Target, a 2Fe-2S ferredoxin-type domain-containing protein from Bacteroidota: MPKIVIENLYNKDLNTNPEVNKVIEIIHENKVDWMHACGKKGRCTTCMMIVESGMENLSPLTDREEFFRQSGRLKENQRLTCQAKLLKGTLRVRVHEQYKLPHMKYSD

Starting nanobody (VHH), numbered sequentially along the chain: EVQLVESGGRLVRTGGSLRLSCAASGRTESIYDVGWFRQAPGKEREVVAAINWRTGATWHADFVKGRFTISRDNAKNTVYLQMNSLKPEDTAVYYCAAESEDSPHGGYAYWGQGTQVTVSS

The two are predicted to dock like this:
Amino acid sequence: MPKIVIENLYNKDLNTNPEVNKVIEIIHENKVDWMHACGKKGRCTTCMMIVESGMENLSPLTDREEFFRQSGRLKENQRLTCQAKLLKGTLRVRVHEQYKLPHMKYSD
Amino acid sequence: EVQLVESGGRLVRTGGSLRLSCAASGRTESIYDVGWFRQAPGKEREVVAAINWRTGATWHADFVKGRFTISRDNAKNTVYLQMNSLKPEDTAVYYCAAESEDSPHGGYAYWGQGTQVTVSS
């Protein structure tokens, strides 16, 4: 089973469901709040994750993600959780400081 | 709605090569990406390779790297899986599947019927 760890949420392990591959949907299925100002459509970068390890386990970049990389708004170690699917293995991520939510407590 | 039809599966000898095809029809403009999956009897279905429909960016599972290559032909709305250096362990039914704009929960919602690949000693 694929696994997600959110490093700066006290290394929280997320459970996966065989029917749900999109990273933001896995996060929400685990009752973890995550910013998504554009409604998960890849039209903004607020749903981004910083990928610490497991980039090789994610589906290819989408044209939305390529657009933001070309404009400098998505760095090489960053993916949009509303675009990326976890295909296998373990993904370790961090919440970007800019997109932390005020009601949440992070471990950094 | 997207329809996918696989073809090209057959019996080949160990070390042989085979190319599978996945022809897409219907609302192909709504496709985000296409993946090849396989399932052997008594085993769980596993992802083999994936390709972004619009950009052509690819992903391959470690167990097929250097042997299998996913590709696409935009003019034919077709995705291919080139399989080289085949081993008996590659024996399985191969499926193509697509995530599209209307997929619930953002997963691979559209599946083909599968095509059998058998690799003999």
């Amino acid at each position: 089973m694929p696994k997600i760890v959110i490093e700066n949420l006290y290394n929280k392990d997320l459970n996966t469901n065989p029917e749900v591959n999109k990273v933001i949907e896995i996060i929400h299925e685990n009752k973890v709040d995550w910013m998504h100002a554009c409604g998960k459509k890849g039209r903004c970068t607020t749903c981004m994750m910083i990928v610490e390890s497991g980039m090789e386990n994610l589906s290819p970049l989408t044209d939305r993600e390529e657009f933001f990389r070309q404009s400098g708004r998505l760095k090489e170690n960053q993916r949009l959780t509303c675009q990326a699917k976890l295909l296998k293995g373990t993904l370790r991520v961090r919440v970007h400081e800019q997109y932390k939510l005020p009601h949440m407590k992070y471990s950094d | 709605e997207v329809q996918l039809v696989e073809s090209g599966g057959r019996l080949v000898r160990t070390g042989g090569s085979l190319r599978l095809s996945c022809a897409a029809s219907g609302r192909t403009e709504s496709i985000y990406d296409v993946g090849w999956f396989r399932q052997a009897p008594g085993k769980e279905r596993e992802v083999v390779a994936a390709i972004n429909w619009r950009t052509g960016a690819t992903w391959h599972a470690d167990f097929v790297k250097g042997r299998f290559t996913i590709s696409r032909d935009n003019a034919k709305n077709t995705v291919y899986l080139q399989m080289n250096s085949l081993k008996p362990e590659d024996t399985a039914v191969y499926y193509c599947a697509a995530e599209s704009e209307d997929s619930p929960h953002g997963g691979y919602a559209y599946w083909g019927q599968g095509t059998q690949v058998t690799v003999s000693s």

All structures and outcomes below were predicted computationally, and none was tested by experiment.

## Variant 1

In simulations of the complex, the H105->G/G107->A variant was predicted to bind more favorably than the starting design. Binder G107 had only grazed target N21, whereas A107 made a backbone hydrogen bond to it and rested against target N21 and K85. Binder position 105 stayed peripheral, and Y108 exchanged contact with target L87 for V20. The added methyl group may have improved the fit, although neither change was tested alone. This variant became the running best.

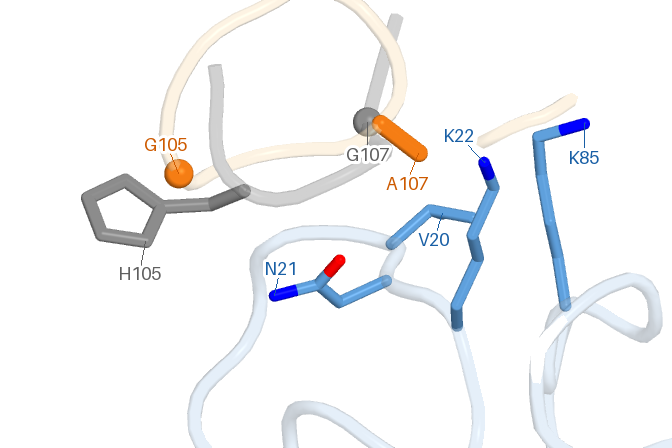
G107->A and H105->G with target V20, N21, K22 and K85, showing old side chains in gray, new ones in orange and target residues in blue. Dashes in these pictures mark polar contacts in a single prediction; a bond that most other predictions lack is treated as absent in the text.

## Variant 2

By the model's reckoning, R54->E/T55->R/A107->S was a far weaker binder than the running best. Binder R54 had formed a salt bridge with target D63, against which binder T55 also lay. Glutamate could have repelled that aspartate, and arginine at 55 may have been too long, but no reliable binding geometry emerged to confirm either.

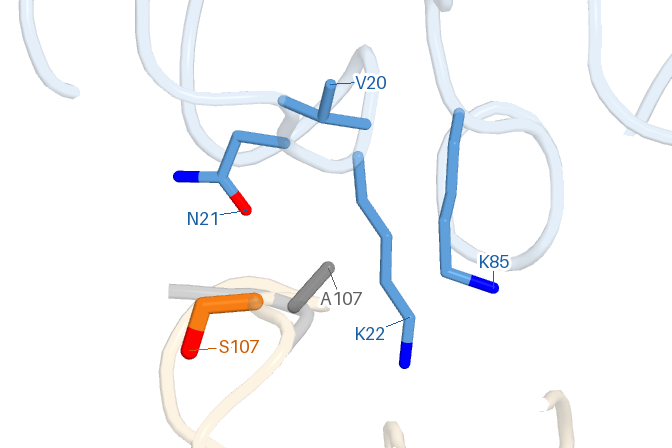
A107->S, overlaid on the earlier pose, with target V20, N21, K22 and K85.

## Variant 3

The predicted affinity of D33->E/A107->L/Y108->W was severely compromised relative to the running best. All three original residues had touched target K85, binder D33 through a salt bridge. The model could not place the variant with confidence; enlarging three side chains around one lysine plausibly crowded it.

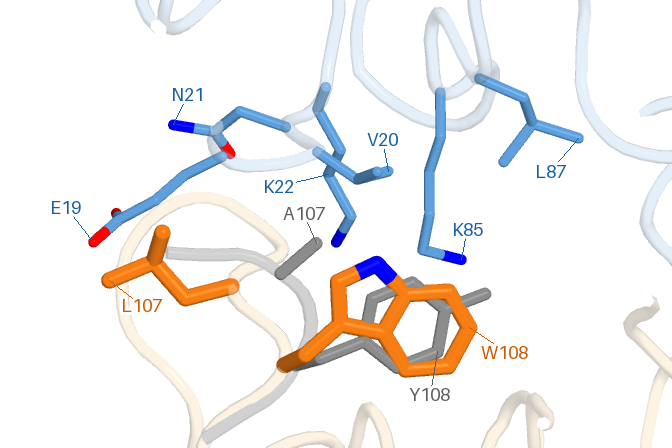
A107->L and Y108->W, overlaid on the earlier pose, with target V20, N21, K85 and L87.

## Variant 4

In simulations, N52->S/T55->Y/Y108->F was predicted to bind far less favorably than the running best. Binder N52 had skimmed target L61 to D63, T55 had leaned on target D63, and Y108 on target V20 and K85. The new contacts were uncertain, though an aromatic ring may have fitted poorly in the space of the small threonine.

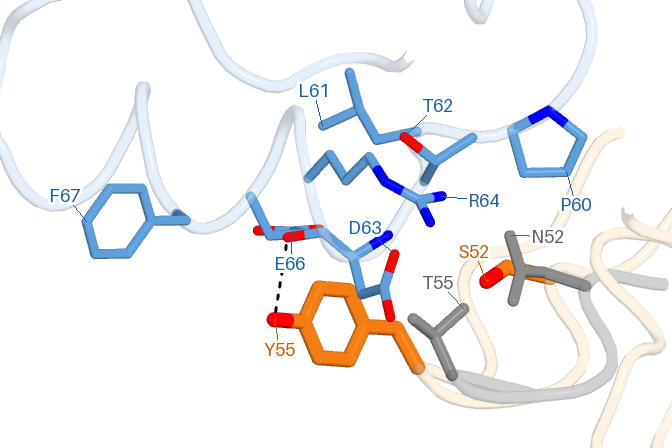
T55->Y and N52->S with target L61, T62, D63 and R64.

## Variant 5

The model judged G105->K/Y108->W a much weaker binder than the running best and gave it no dependable pose. Binder G105 had lain at the edge of target N21 and E25. Lysine might have paired with that glutamate, but it removed a flexible glycine, and tryptophan may have been too broad for the tyrosine's place against target V20 and K85.

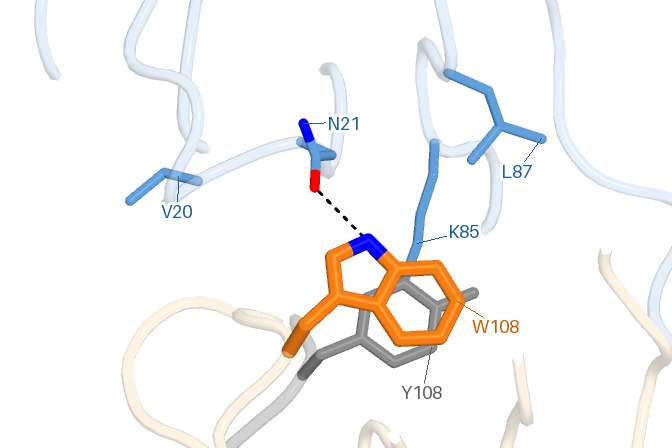
Y108->W with target V20, N21, K85 and L87.

## Variant 6

Computed affinity for N52->D/R54->G/T55->R fell far below that of the running best. The changes removed the arginine paired with target D63, put a negative charge near that aspartate and lengthened the side chain resting on it. Any of these could have contributed, since the resulting complex was too uncertain to interpret.

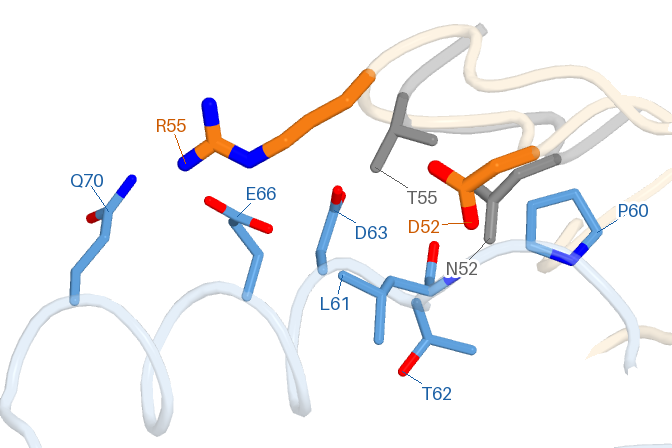
T55->R and N52->D with target L61, T62, D63 and E66.

## Variant 7

In the simulated complex, Y32->T/E99->D/A107->G was predicted to bind more favorably than the running best. Binder D99 kept both salt bridges to target K22 and K85 with a shorter side chain. Binder T32 made no lasting contact, and G107 gave up the alanine's hydrogen bond and packing, but binder G106 gained a backbone-to-backbone hydrogen bond with target N21.

New salt bridges joined binder D62 to target K88 and binder E101 to target R64, while binder R54 lost its bridge to target D63 and Y108 left target V20. The binder appeared to have settled into a better match with the target's positive charges. All three changes were carried forward.

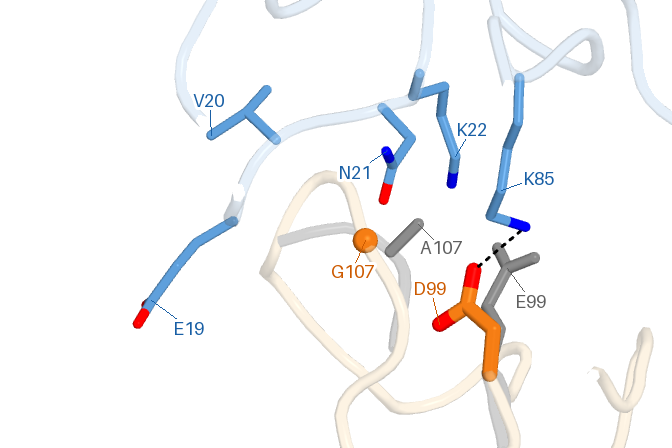
E99->D and A107->G with target N21, K22 and K85.

## Variant 8

By the model's estimate, D99->E/G105->L/Y108->R was a far weaker binder than the running best, with no trustworthy placement on the target. Binder Y108 had lain against target K85, so arginine there probably brought like charges together. Glutamate at 99 had bridged both target lysines in earlier designs and seemed unlikely to explain so large a loss alone.

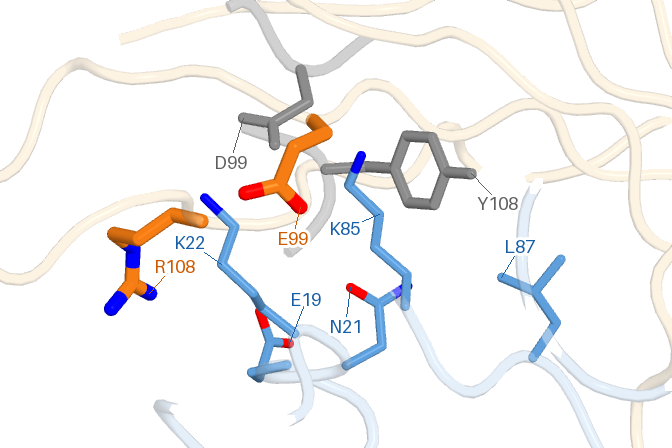
D99->E and Y108->R with target K22, K85 and L87.

## Variant 9

Predicted affinity for T58->Y/W59->D/G106->L was greatly reduced from the running best. Binder W59 had covered target P60, L87 and K88 and hydrogen-bonded to the backbone of E56, a dual role that aspartate could hardly fill. Leucine may also have disturbed the backbone pairing of binder G106 with target N21 and K22. The new interface remained unresolved.

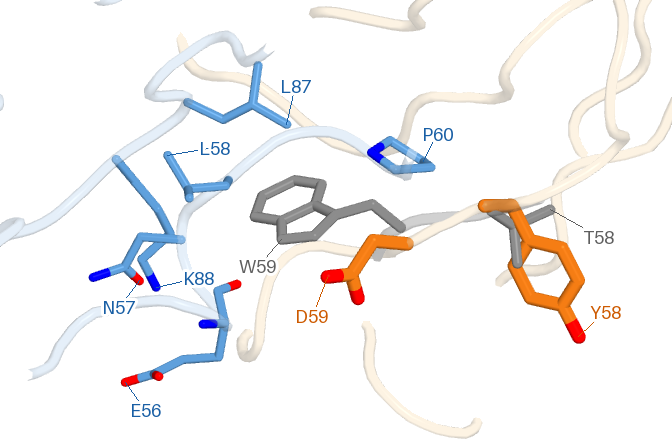
W59->D and T58->Y, overlaid on the earlier pose, with target E56, P60, L87 and K88.

## Variant 10

In simulations, T55->Y/D99->N/E101->R was predicted to bind much less favorably than the running best and had no well-defined pose. The changes neutralized the partner of target K22 and K85 and reversed the charge facing target R64, which likely cost those salt bridges. Tyrosine again added bulk beside target D63.

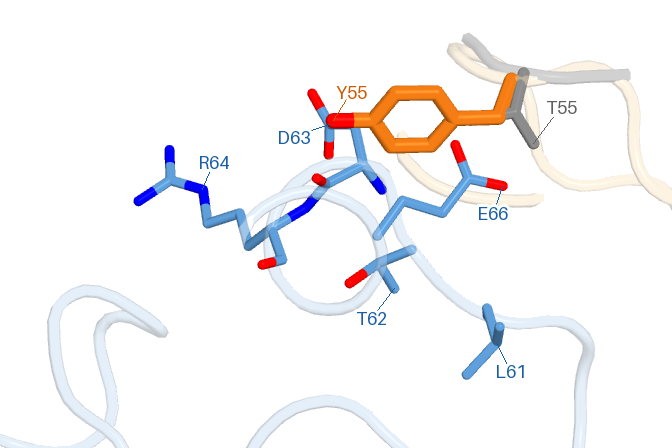
T55->Y, overlaid on the earlier pose, with target L61, T62, D63 and R64.

## Variant 11

The model rated W59->M/E101->D/Y108->I a far weaker binder than the running best. Methionine lacked the ring NH that had bonded to target E56, isoleucine removed the flat face against target K85, and aspartate may have fallen short of target R64. Without a credible complex, these possibilities could not be separated.

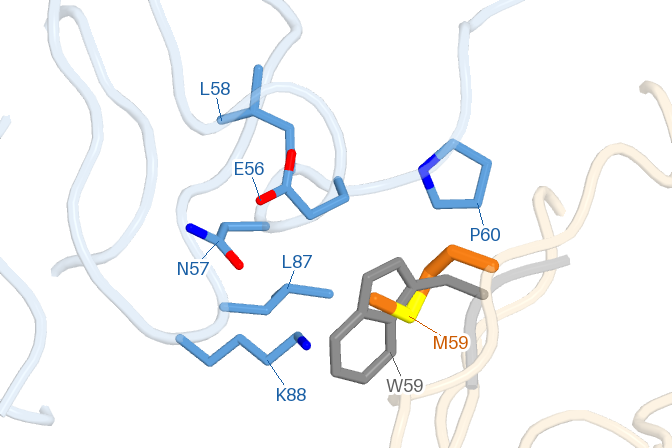
W59->M with target E56, P60, L87 and K88.

## Variant 12

Modelled affinity for V34->I/D99->E was lower than that of the running best. Binder position 34 made no consistent target contact in either form, and E99 retained the salt bridges to target K22 and K85. Binder F37 and Y108 gained contact with target V20, but G106 lost its backbone bond to target N21. This mirrored variant 7 and suggested that the shorter acid suited the backbone pairing, although an indirect effect of I34 was not excluded.

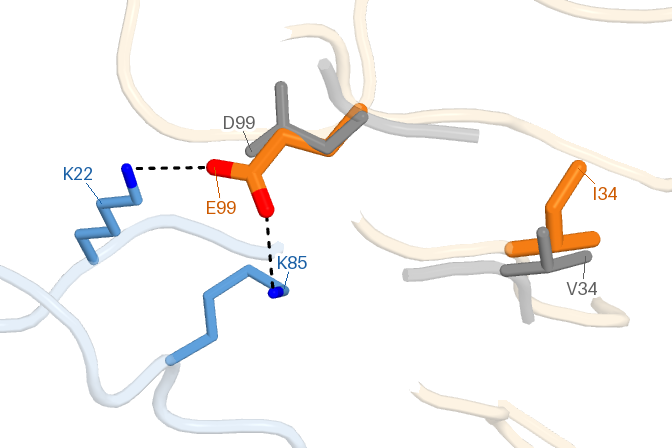
D99->E and V34->I with target K22 and K85.

## Variant 13

From the simulations, D33->W/N52->V/G106->S was expected to bind far less favorably than the running best. Tryptophan removed an acid paired with target K85, valine replaced a polar group near target L61, and serine may have strained the binder backbone bonded to target N21 and K22. The variant's own contacts could not be assigned.

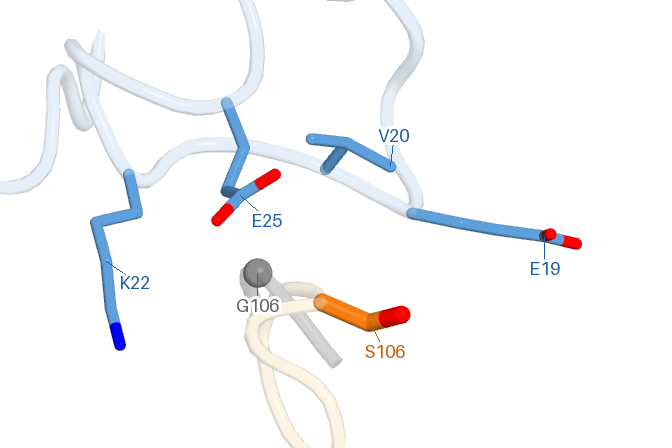
G106->S with target E19, V20, K22 and E25.

## Variant 14

By the model's reckoning, T32->Y/N52->S/R54->Y was a stronger binder than the running best. Unlike T32, binder Y32 hydrogen-bonded to the backbone of target K41 and lay against target R64 and Q83. Binder S52 bonded to the backbone of target L61, which asparagine had merely brushed. Binder Y54 rested on target D63 and removed a positive charge from beside target R64.

Binder T55 also gained a bond to the target L61 backbone, E101 added a salt bridge to target R43, and A50 replaced binder A57 against target P60. Tyrosine at 32 had made little contact in an earlier design, so its new role probably depended on the surrounding changes. This variant became the running best.

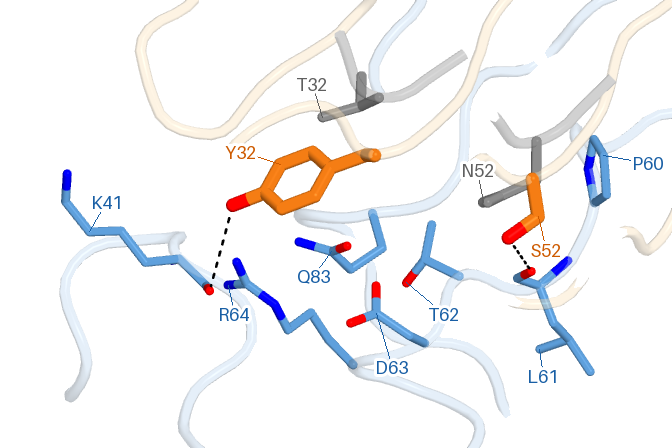
T32->Y and N52->S with target K41, L61, R64 and Q83.

## Variant 15

The expected affinity of D33->K/E101->P/G106->Q was sharply compromised against the running best. Lysine put a like charge beside target K85, proline removed the acid bridging target R43 and R64, and glutamine replaced the glycine paired with target N21 and K22. Each was a plausible cause, though no convincing arrangement was obtained.

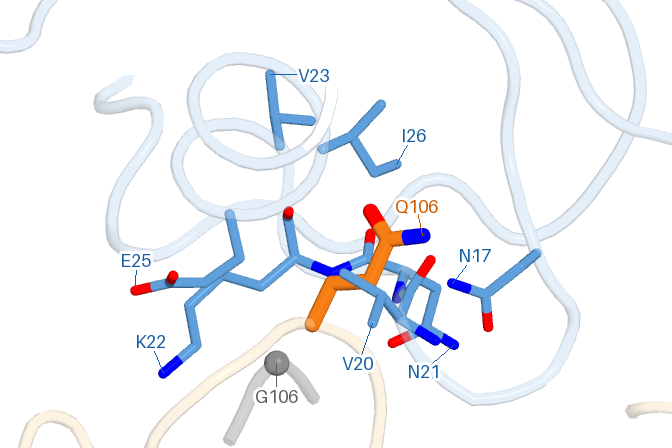
G106->Q, overlaid on the earlier pose, with target V20, N21, K22 and E25.

## Variant 16

When simulated with the target, S52->L/G107->Y was predicted to bind much less favorably than the running best, and its position was unreliable. Leucine could not reproduce the serine hydroxyl's bonding at target L61. Both larger side chains may also have lacked room, the tyrosine near target N21, K22 and K85.

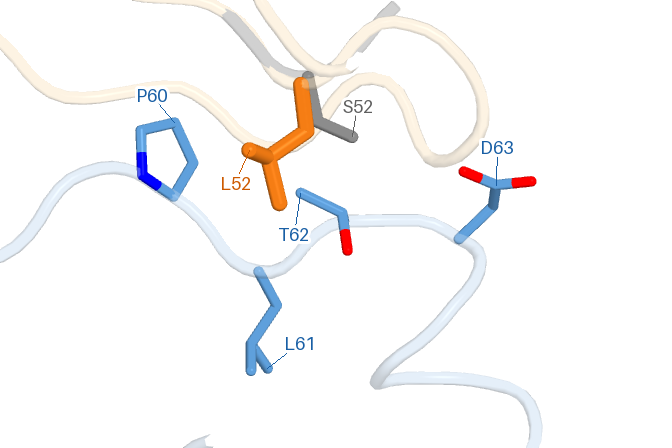
S52->L, overlaid on the earlier pose, with target P60, L61, T62 and D63.

## Variant 17

According to the model, A50->G/W59->Y/G105->A was a far weaker binder than the running best. Binder Y59 still lay on target P60 and L87 but lost the hydrogen bond to E56 and the contact with K88. Binder G50 scarcely reached target P60. A new contact between binder A105 and target E25 apparently did not compensate for the thinner packing.

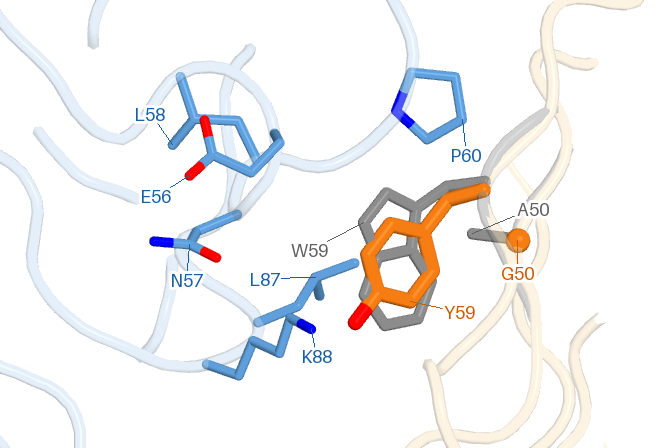
W59->Y and A50->G with target E56, P60, L87 and K88.

## Overall best design and target preferences

Variant 14 ranked highest and was predicted to bind far better than the starting design. With positions 32 and 107 back at their starting residues, its net changes were N52->S/R54->Y/E99->D/H105->G.

Final sequence: EVQLVESGGRLVRTGGSLRLSCAASGRTESIYDVGWFRQAPGKEREVVAAISWYTGATWHADFVKGRFTISRDNAKNTVYLQMNSLKPEDTAVYYCAADSEDSPGGGYAYWGQGTQVTVSS

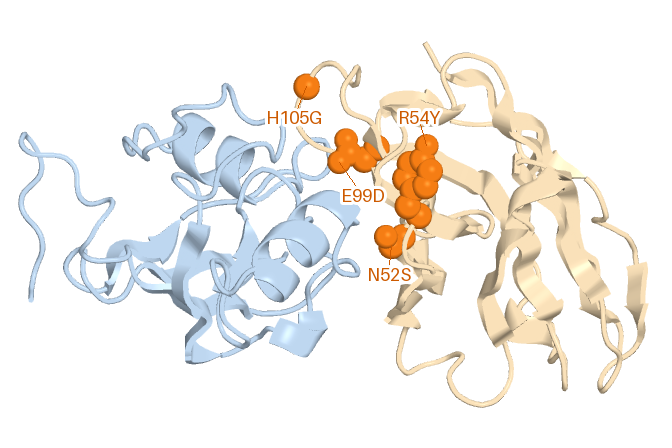
The whole final complex, with the target in pale blue, the binder in pale orange and side chains that differ from the start as orange spheres.

Because every variant combined changes, preferences at single positions remained inferences. The predictions favored acids facing the target's basic residues: binder D33 at target K85, D99 at target K22 and K85, E101 at target R43 and R64, and D62 at target K88. They also favored aromatic packing, with binder W59 spanning target P60, L87 and K88 while bonding to the E56 backbone, supported by binder V47 and A50. Binder Y32 covered target R64 and Q83, Y54 covered target D63, and Y108 covered target K85 and L87.

Small residues were preferred where the binder met the target backbone: S52 and T55 at target L61, and G106 at target N21 and K22. The predictions disfavored combinations that removed or reversed the binder's negative charges, replaced W59 or Y108, or put bulky side chains at binder positions 52, 55 or 105 to 107.